# Reshaping a nanobody interface against Gordonia holo-[acyl-carrier-protein] synthase

The target was holo-[acyl-carrier-protein] synthase from Gordonia: MRISVGCDLIDVADVAESIDTFGDRYLHRVYTEQEVAACEGSAFAERLAARFAAKEAVIKALGMVDVPTPLREIEVVSRAGVPSVVLSGGVARWADACGWSGSSVSLSHTGSQAMAVVMGFVRE

The starting binder was a 116-residue nanobody: EVQLVESGGGLVQAGGSLRLFCAASGFTFSSSLMAWLRQAPGKRREWVALIIHDGSAEYADSVKDRFTISRDNAKNTVSLQMNSLKPEDTAIYFCARYLHFIPLLWGQGTQVTVSS

This is the structural model for those sequences.
């Protein structure tokens, strides 16, 4: 088994601006309804930015550079405060073709930056 | 250098038309979401139109059916045809590049003034 790693760091202000400018158009294009609901409340932009970073980290770990990637197909779900990644559609098919048998994710943010690290577990 | 440069702004009377152009250099234009935004004096910046890599376009309700965004990937340009202009369309118009709706690059803006 090999490890495939991706990480991403993003300015929270960029996500906040996209929310302010595009509203639901941004939210519905990038996030699932469940992701948006999970982030509601304090630190909304920060938590969404961390999820955006997770989607980008997955893309890097899968080697999907310059491939049109529907970000809704990369969903960050949280159970008892523990995040995990669920893939669907074309992204799921790509991951299966790469031999991904599972993944792990960690999210972090401050008031100004958010990051995610994704590890894909790859069958040899 | 990576940049966006707007042109085509100016003075026009109400009911008139203008066409704005945005020229891009230093990056692959064809994979970007490109947008026009505007900012009137004392108001916050608002989006006007956007166009994605496949040529599909979306418009703010305030300009729908009057404005048309288009892109020319061979020339690395995006344009905004503005018809039936109203005084409330007076603003600085900005071209912007986005990836997954996150802003990457802004132009300097071009002034559009619509007189009554």
């Amino acid at each position: 088994m090999r490890i495939s790693v991706g990480c991403d760091l993003i300015d929270v202000a960029d996500v906040a601006e996209s929310i302010d400018t595009f509203g639901d158009r941004y939210l519905h294009r990038v996030y699932t309804e469940q992701e948006v609901a999970a982030c509601e409340g304090s630190a909304f932009a920060e938590r969404l930015a961390a999820r955006f970073a997770a989607k980008e980290a997955v893309i890097k770990a899968l080697g999907m550079v310059d491939v049109p990637t529907p970000l809704r197909e990369i969903e960050v779900v949280s159970r008892a405060g523990v995040p995990s990644v669920v893939l669907s559609g074309g992204v799921a098919r790509w991951a299966d073709a790469c031999g991904w048998s599972g993944s792990s994710v960690s999210l972090s943010h401050t008031g100004s930056q958010a990051m995610a690290v994704v590890m894909g577990f790859v069958r040899e | 250098e990576v940049q966006l440069v707007e042109s085509g702004g100016g003075l026009v009377q109400a009911g008139g038309s203008l066409r704005l152009f945005c020229a891009a250099s230093g990056f692959t234009f064809s994979s970007s979401l490109m947008a026009w935004l505007r900012q009137a004096p004392g108001k916050r910046r608002e989006w006007v139109a956007l166009i994605i890599h496949d040529g599909s376009a979306e418009y703010a309700d305030s300009v729908k059916d009057r404005f048309t965004i288009s892109r020319d990937n061979a020339k690395n340009t995006v344009s905004l045809q503005m018809n039936s202009l109203k005084p409330e369309d007076t603003a600085i118009y900005f071209c912007a590049r986005y990836l997954h709706f996150i802003p990457l690059l802004w132009g300097q803006g071009t002034q559009v003034t619509v007189s009554s």

The site was mostly helical. Target Ile10, Val15, Tyr26 and Phe52 formed a hydrophobic patch, which continued toward Phe22. Around it lay the target's charged groups: basic Arg25 and Arg29, and acidic Asp14, Glu17, Asp20 and Glu56. The nanobody covered the patch with CDR3 and reached the arginines with CDR2. From its framework, Trp47 lay against target Thr21, Phe22 and Arg25, while Arg44 and Arg45 paired with target Asp20 and Glu17, respectively.

Residues are numbered sequentially along each chain, not by an antibody scheme. Nothing was measured experimentally; all structures and binding effects were computational predictions.

## Step 1: Ile52→Glu and Leu99→Trp

In the starting nanobody, neither Ile52 in CDR2 nor Leu99 in CDR3 made steady contact with the target. Replacing both was favored by the calculation, and this became the best design so far.

Binder Glu52 formed a salt bridge with target Arg29, and binder Trp99 took over from its neighbor His100 in hydrogen bonding to target Glu56. Two idle positions had found polar partners, which probably helped, although their contributions could not be separated.

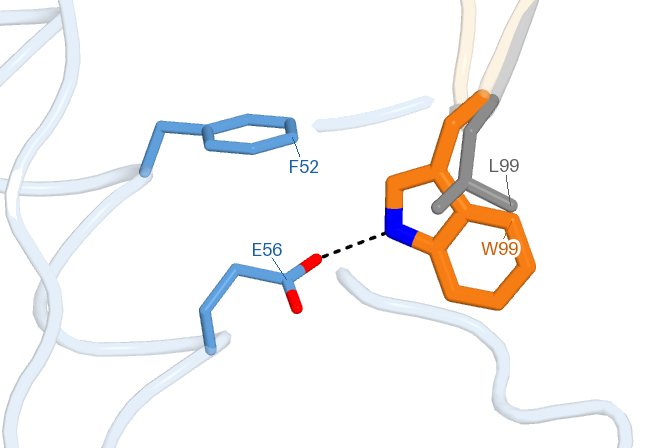
Leu99→Trp is shown with the old side chain in gray, the new one in orange, and target Phe52 and Glu56 in blue. The close-ups each come from a single predicted structure, whose polar contacts are dashed; some don't hold up in repeat predictions, and the text doesn't count them.

## Step 2: Tyr98→Trp

Tyr98 in CDR3 rested against target Phe22. With tryptophan there, computed binding went down sharply, and the substitution was dropped.

The larger ring reached target Phe22, Arg25, Tyr26 and Arg29, but the nanobody shifted. Binder Trp99 lost its hydrogen bond, and binder His100 left target Phe52 and Leu71. New contacts with target Pro68 and Leu71, from binder His53 and Trp99, apparently did not compensate.

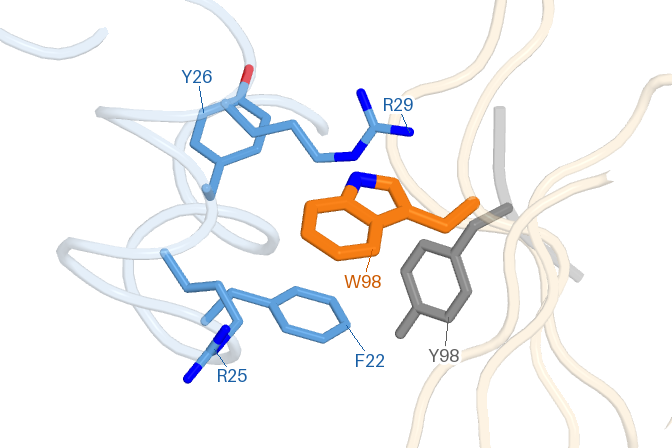
Tyr98→Trp is shown with target Phe22, Arg25, Tyr26 and Arg29.

## Step 3: Glu52→Leu and Tyr59→His

Both substitutions lay in CDR2, where Glu52 paired with target Arg29 and Tyr59 had no regular partner on the target. Computed binding stayed about level, so neither was carried forward.

Binder Leu52 only grazed the arginine, and His59 remained off the interface. The salt bridge may therefore have been dispensable, unless the histidine masked its loss.

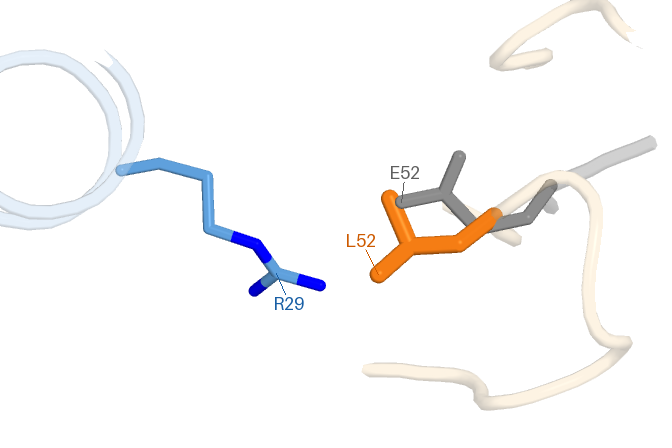
Glu52→Leu is shown beside target Arg29.

## Step 4: Leu50→Ala

Leu50 in CDR2 made only light contact with target Phe22 and Arg25. The calculation disfavored shortening it, and leucine stayed.

Alanine had no steady contact with the target. The leucine probably filled useful space beside the target's aromatic ring, however marginal it looked.

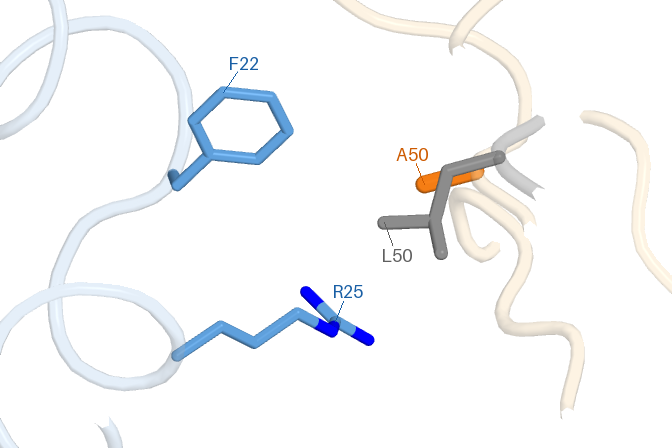
Leu50→Ala is shown with target Phe22 and Arg25.

## Step 5: Glu52→Lys

This substitution reversed the charge of the CDR2 glutamate that paired with target Arg29. Computed binding went down, and glutamate was retained.

Lysine placed a positive charge close to the arginine. Since neutral leucine had been tolerated in step 3, repulsion was a likelier cause than the missing salt bridge alone.

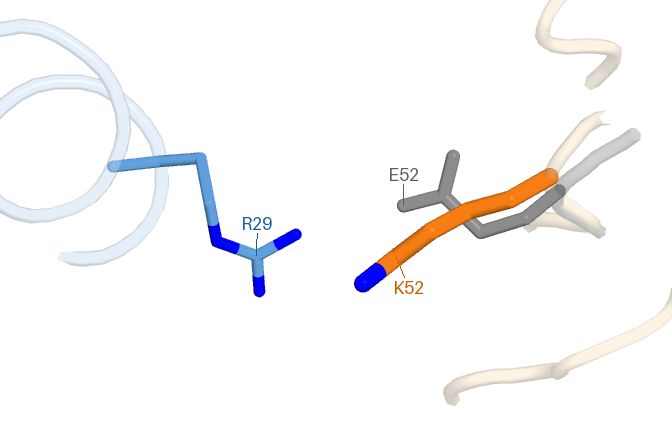
Glu52→Lys is shown beside target Arg29.

## Step 6: Phe101→Ile and Ile102→Thr

In CDR3, Phe101 lay against target Phe22, Arg25, Tyr26 and Arg29, with a backbone hydrogen bond to target Ser18. Its neighbor Ile102 nestled among target Ile10, Asp14, Val15, Tyr26 and Phe52. The double substitution was strongly disfavored by the calculation and was discarded.

The nanobody moved on the target. Its Ile101 made a backbone hydrogen bond to target Glu56 instead, and its Thr102 kept only target Phe52. Contacts appeared at target Pro68 and Glu17, but binder Glu58, Trp99 and His100 each lost an interaction. Removing an aromatic ring while making its neighbor smaller and more polar probably unseated the loop.

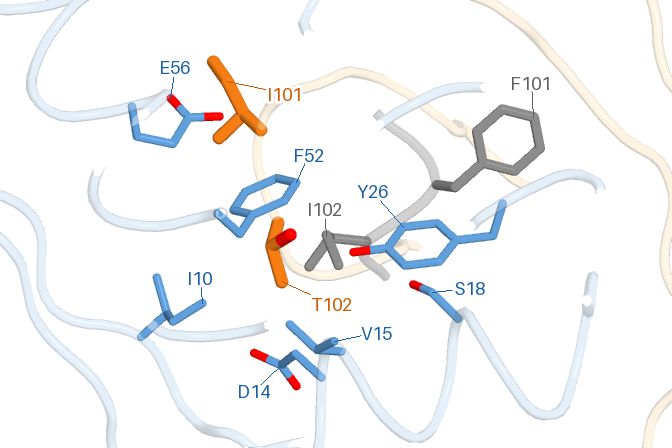
Phe101→Ile and Ile102→Thr are shown with target Ile10, Asp14, Val15, Ser18, Tyr26, Phe52 and Glu56.

## Step 7: Glu52→Asp and Tyr98→Trp

Binder Glu52 had its salt bridge to target Arg29, and binder Tyr98 its contact with target Phe22. Changing them together lowered computed binding, leaving the best design so far unchanged.

Both replacements kept those partners. Binder His53 gained target Pro68, while binder Phe101 lost target Arg25. Given step 2, the bulk of tryptophan was the likelier problem, but aspartate was never tested alone.

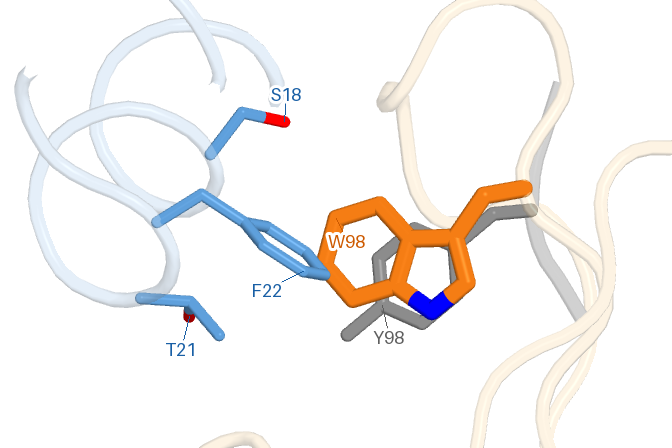
Tyr98→Trp is shown with target Ser18, Thr21 and Phe22.

## Step 8: Glu58→Asp and Ile102→Thr

Glu58 in CDR2 bridged target Arg25 and Arg29, while binder Ile102 covered the hydrophobic patch. The pair was disfavored by the calculation and set aside.

The shorter aspartate reached only target Arg25, and threonine held only target Asp14. Binder Phe101 also lost contact with target Arg25. Reduced reach, poorer hydrophobic packing or both could have been responsible.

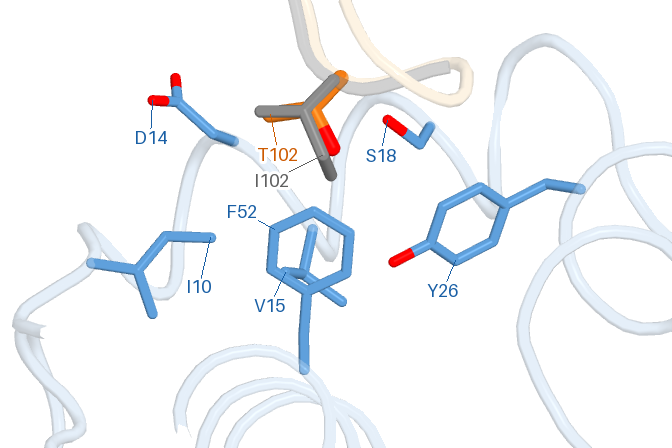
Ile102→Thr is shown with target Ile10, Asp14, Val15, Ser18, Tyr26 and Phe52.

## Step 9: Pro103→Arg

Pro103 in CDR3 sat against target Asp14. Computed binding went up with arginine, which joined Glu52 and Trp99 in the best design so far.

The new side chain formed a salt bridge with target Glu17. A long, positively charged residue presumably suited this acidic edge better than proline's small, neutral ring.

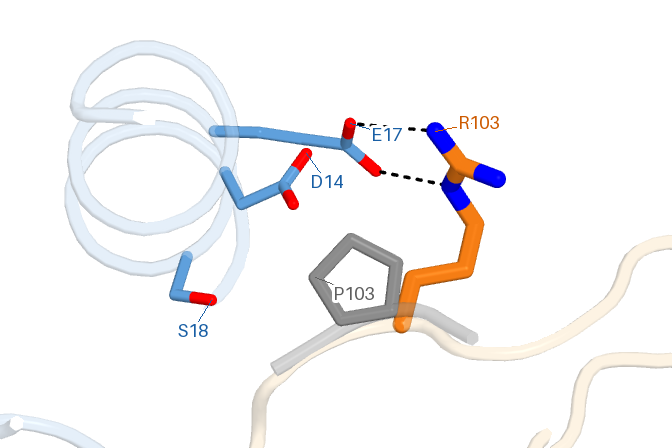
Pro103→Arg is shown with target Asp14, Glu17 and Ser18.

## Step 10: Ser31→Thr

Ser31 in CDR1 had no persistent contact with the target. The calculation was essentially indifferent to threonine, so serine remained.

Threonine brushed target Asp66 and Pro68, probably too lightly for its extra methyl group to matter.

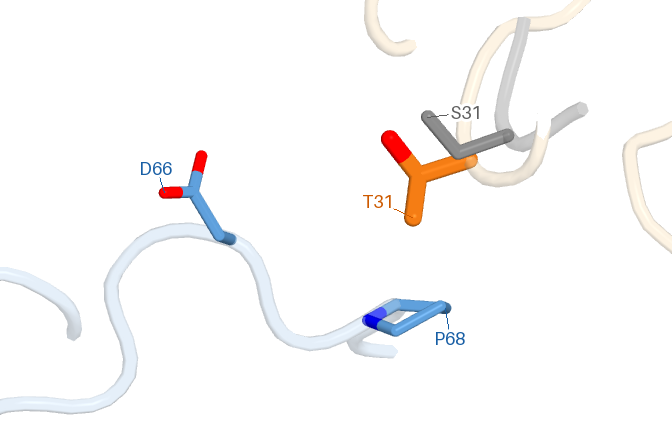
Ser31→Thr is shown with target Asp66 and Pro68.

## Step 11: Leu33→Met

Leu33, also in CDR1, did not reliably reach the target. The calculation favored methionine, and it was added to the best design so far.

Binder Met33 just reached target Phe22. Its flexible chain may have fitted the edge of that ring better, but so faint a contact did not fully explain the gain.

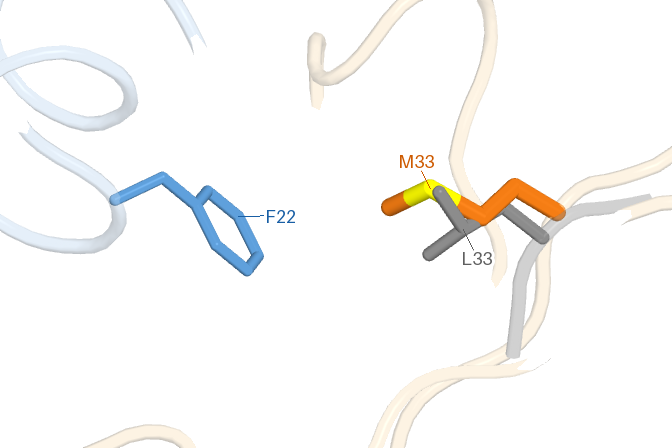
Leu33→Met is shown beside target Phe22.

## Step 12: Phe101→Trp and Arg103→Leu

Binder Phe101 occupied the surface around target Phe22 and Tyr26, and binder Arg103 paired with target Glu17. Replacing both left computed binding much the same, and the variant was not kept.

Tryptophan preserved the phenylalanine's contacts and added target Val30, while leucine merely skimmed target Ser18. Binder Arg45 picked up target Glu17, and binder Trp99 traded its hydrogen bond for contact with target Asp66. Gains and losses may have cancelled.

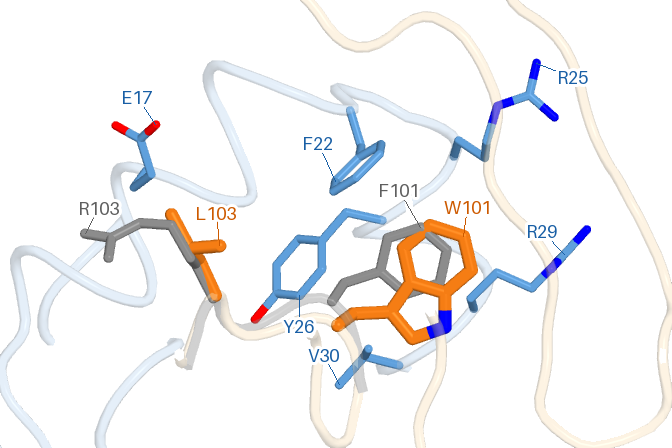
Phe101→Trp and Arg103→Leu are shown with target Glu17, Phe22, Arg25, Tyr26, Arg29 and Val30.

## Step 13: Phe101→Leu and Ile102→Leu

Binder Phe101 and Ile102 spanned the hydrophobic surface, both touching target Tyr26. With leucine at each position, computed binding fell, so the earlier pair stayed.

Binder Leu101 kept the same partners, but Leu102 lost target Tyr26. Elsewhere, binder Glu58 lost target Arg29, binder Trp99 replaced His100 against target Phe52, and that histidine hydrogen bonded to the backbone of target Thr69. Side-chain shape seemed to matter here as well as hydrophobicity.

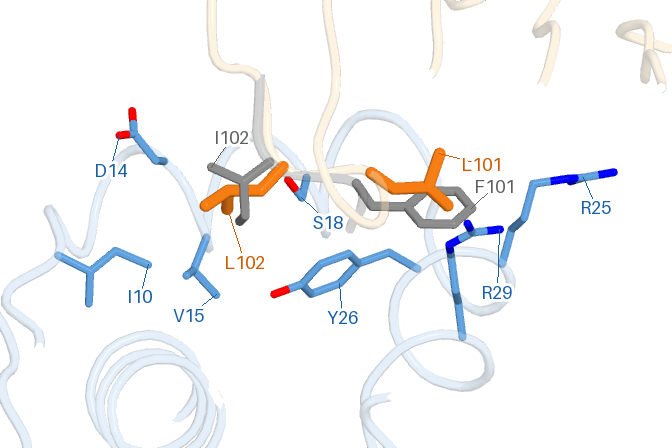
Phe101→Leu and Ile102→Leu are shown with target Ile10, Asp14, Val15, Ser18, Arg25, Tyr26 and Arg29.

## Step 14: Phe101→Tyr and Ile102→Val

These substitutions added a hydroxyl to the CDR3 ring beside target Arg29 and removed a carbon from the isoleucine on the hydrophobic patch. The calculation disfavored the combination, and it went no further.

Tyrosine kept the ring's contacts and added a hydrogen bond to target Arg29, whereas valine retained only target Phe52. That pointed to lost packing at binder position 102, although the pairing left this uncertain.

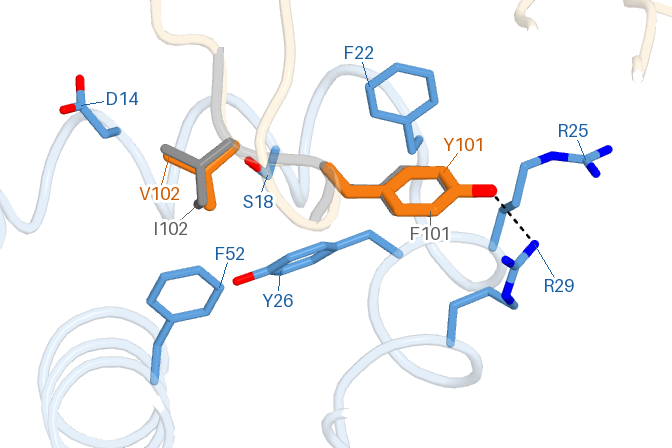
Phe101→Tyr and Ile102→Val are shown with target Asp14, Ser18, Phe22, Arg25, Tyr26, Arg29 and Phe52.

## Step 15: Ser31→Thr

Binder Ser31, still without a steady target partner, was replaced again, now with Met33 nearby in CDR1. Computed binding hardly moved, and serine was kept.

This time threonine made no lasting contact, consistent with a peripheral position.

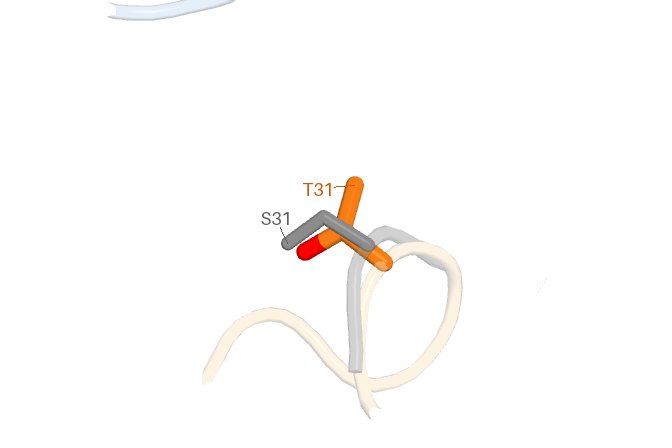
Ser31→Thr is shown with no target residue close enough to be drawn.

## Step 16: Ile102→Thr and Arg103→Pro

Binder Ile102 filled the hydrophobic patch, next to the salt bridge from binder Arg103 to target Glu17. Computed binding dropped steeply when both were replaced, and neither substitution was adopted.

Threonine made only glancing contact with target Asp14, Ser18 and Phe52, as did proline with target Asp14, Glu17 and Ser18. Binder Arg45 regained target Glu17, and binder His100 hydrogen bonded to the backbone of target Thr69. Those gains apparently could not offset loosening the hydrophobic contact while undoing step 9.

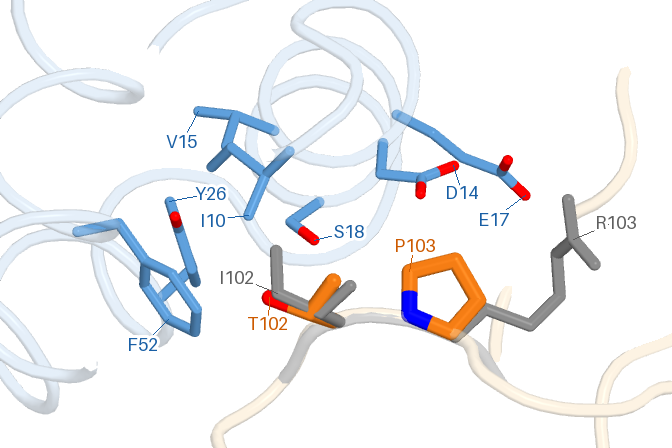
Ile102→Thr and Arg103→Pro are shown with target Ile10, Asp14, Val15, Glu17, Ser18, Tyr26 and Phe52.

## The final design and what the target wants

The best design overall came from step 11: EVQLVESGGGLVQAGGSLRLFCAASGFTFSSSMMAWLRQAPGKRREWVALIEHDGSAEYADSVKDRFTISRDNAKNTVSLQMNSLKPEDTAIYFCARYWHFIRLLWGQGTQVTVSS

It carried Leu33→Met, Ile52→Glu, Leu99→Trp and Pro103→Arg. The calculation strongly favored it over the starting nanobody, and its interface was predicted with confidence.

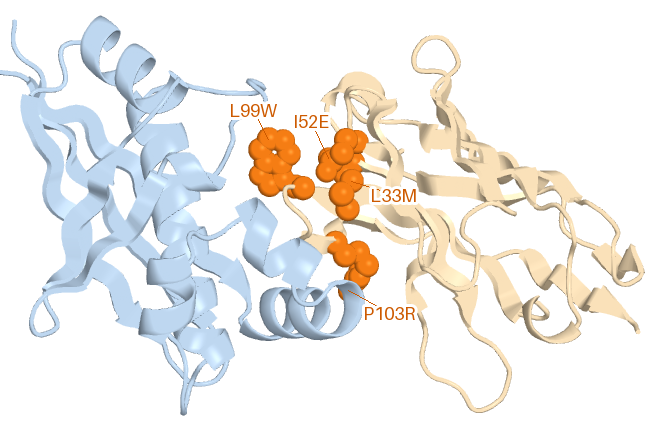
The whole final complex is shown with the target in pale blue, the binder in pale orange, and the side chains that differ from the start as orange spheres.

The predictions favored a closely fitted hydrophobic center in CDR3, with Ile102 on target Ile10, Val15, Tyr26 and Phe52, and an aromatic ring at binder position 101 against target Phe22 and Tyr26. Every variant that replaced the isoleucine was disfavored, though each carried a second substitution. Binder Trp47, Leu50 and Tyr98 completed the packing around target Phe22, with Met33 favored at its edge, while binder His100 lay against target Phe52 and Leu71.

Around that center, the predictions favored complementary polar groups: binder Glu52 and Glu58 facing the target's arginines, binder Arg103 and Arg44 facing target Glu17 and Asp20, and binder Trp99 donating a hydrogen bond to target Glu56. The charges at binder positions 52 and 103 appeared negotiable, since each gave way to leucine in a pair with little net effect. On the binder, the predictions argued against a positive charge at 52, tryptophan at 98, trimming Leu50 to alanine, and a smaller or more polar side chain at 102.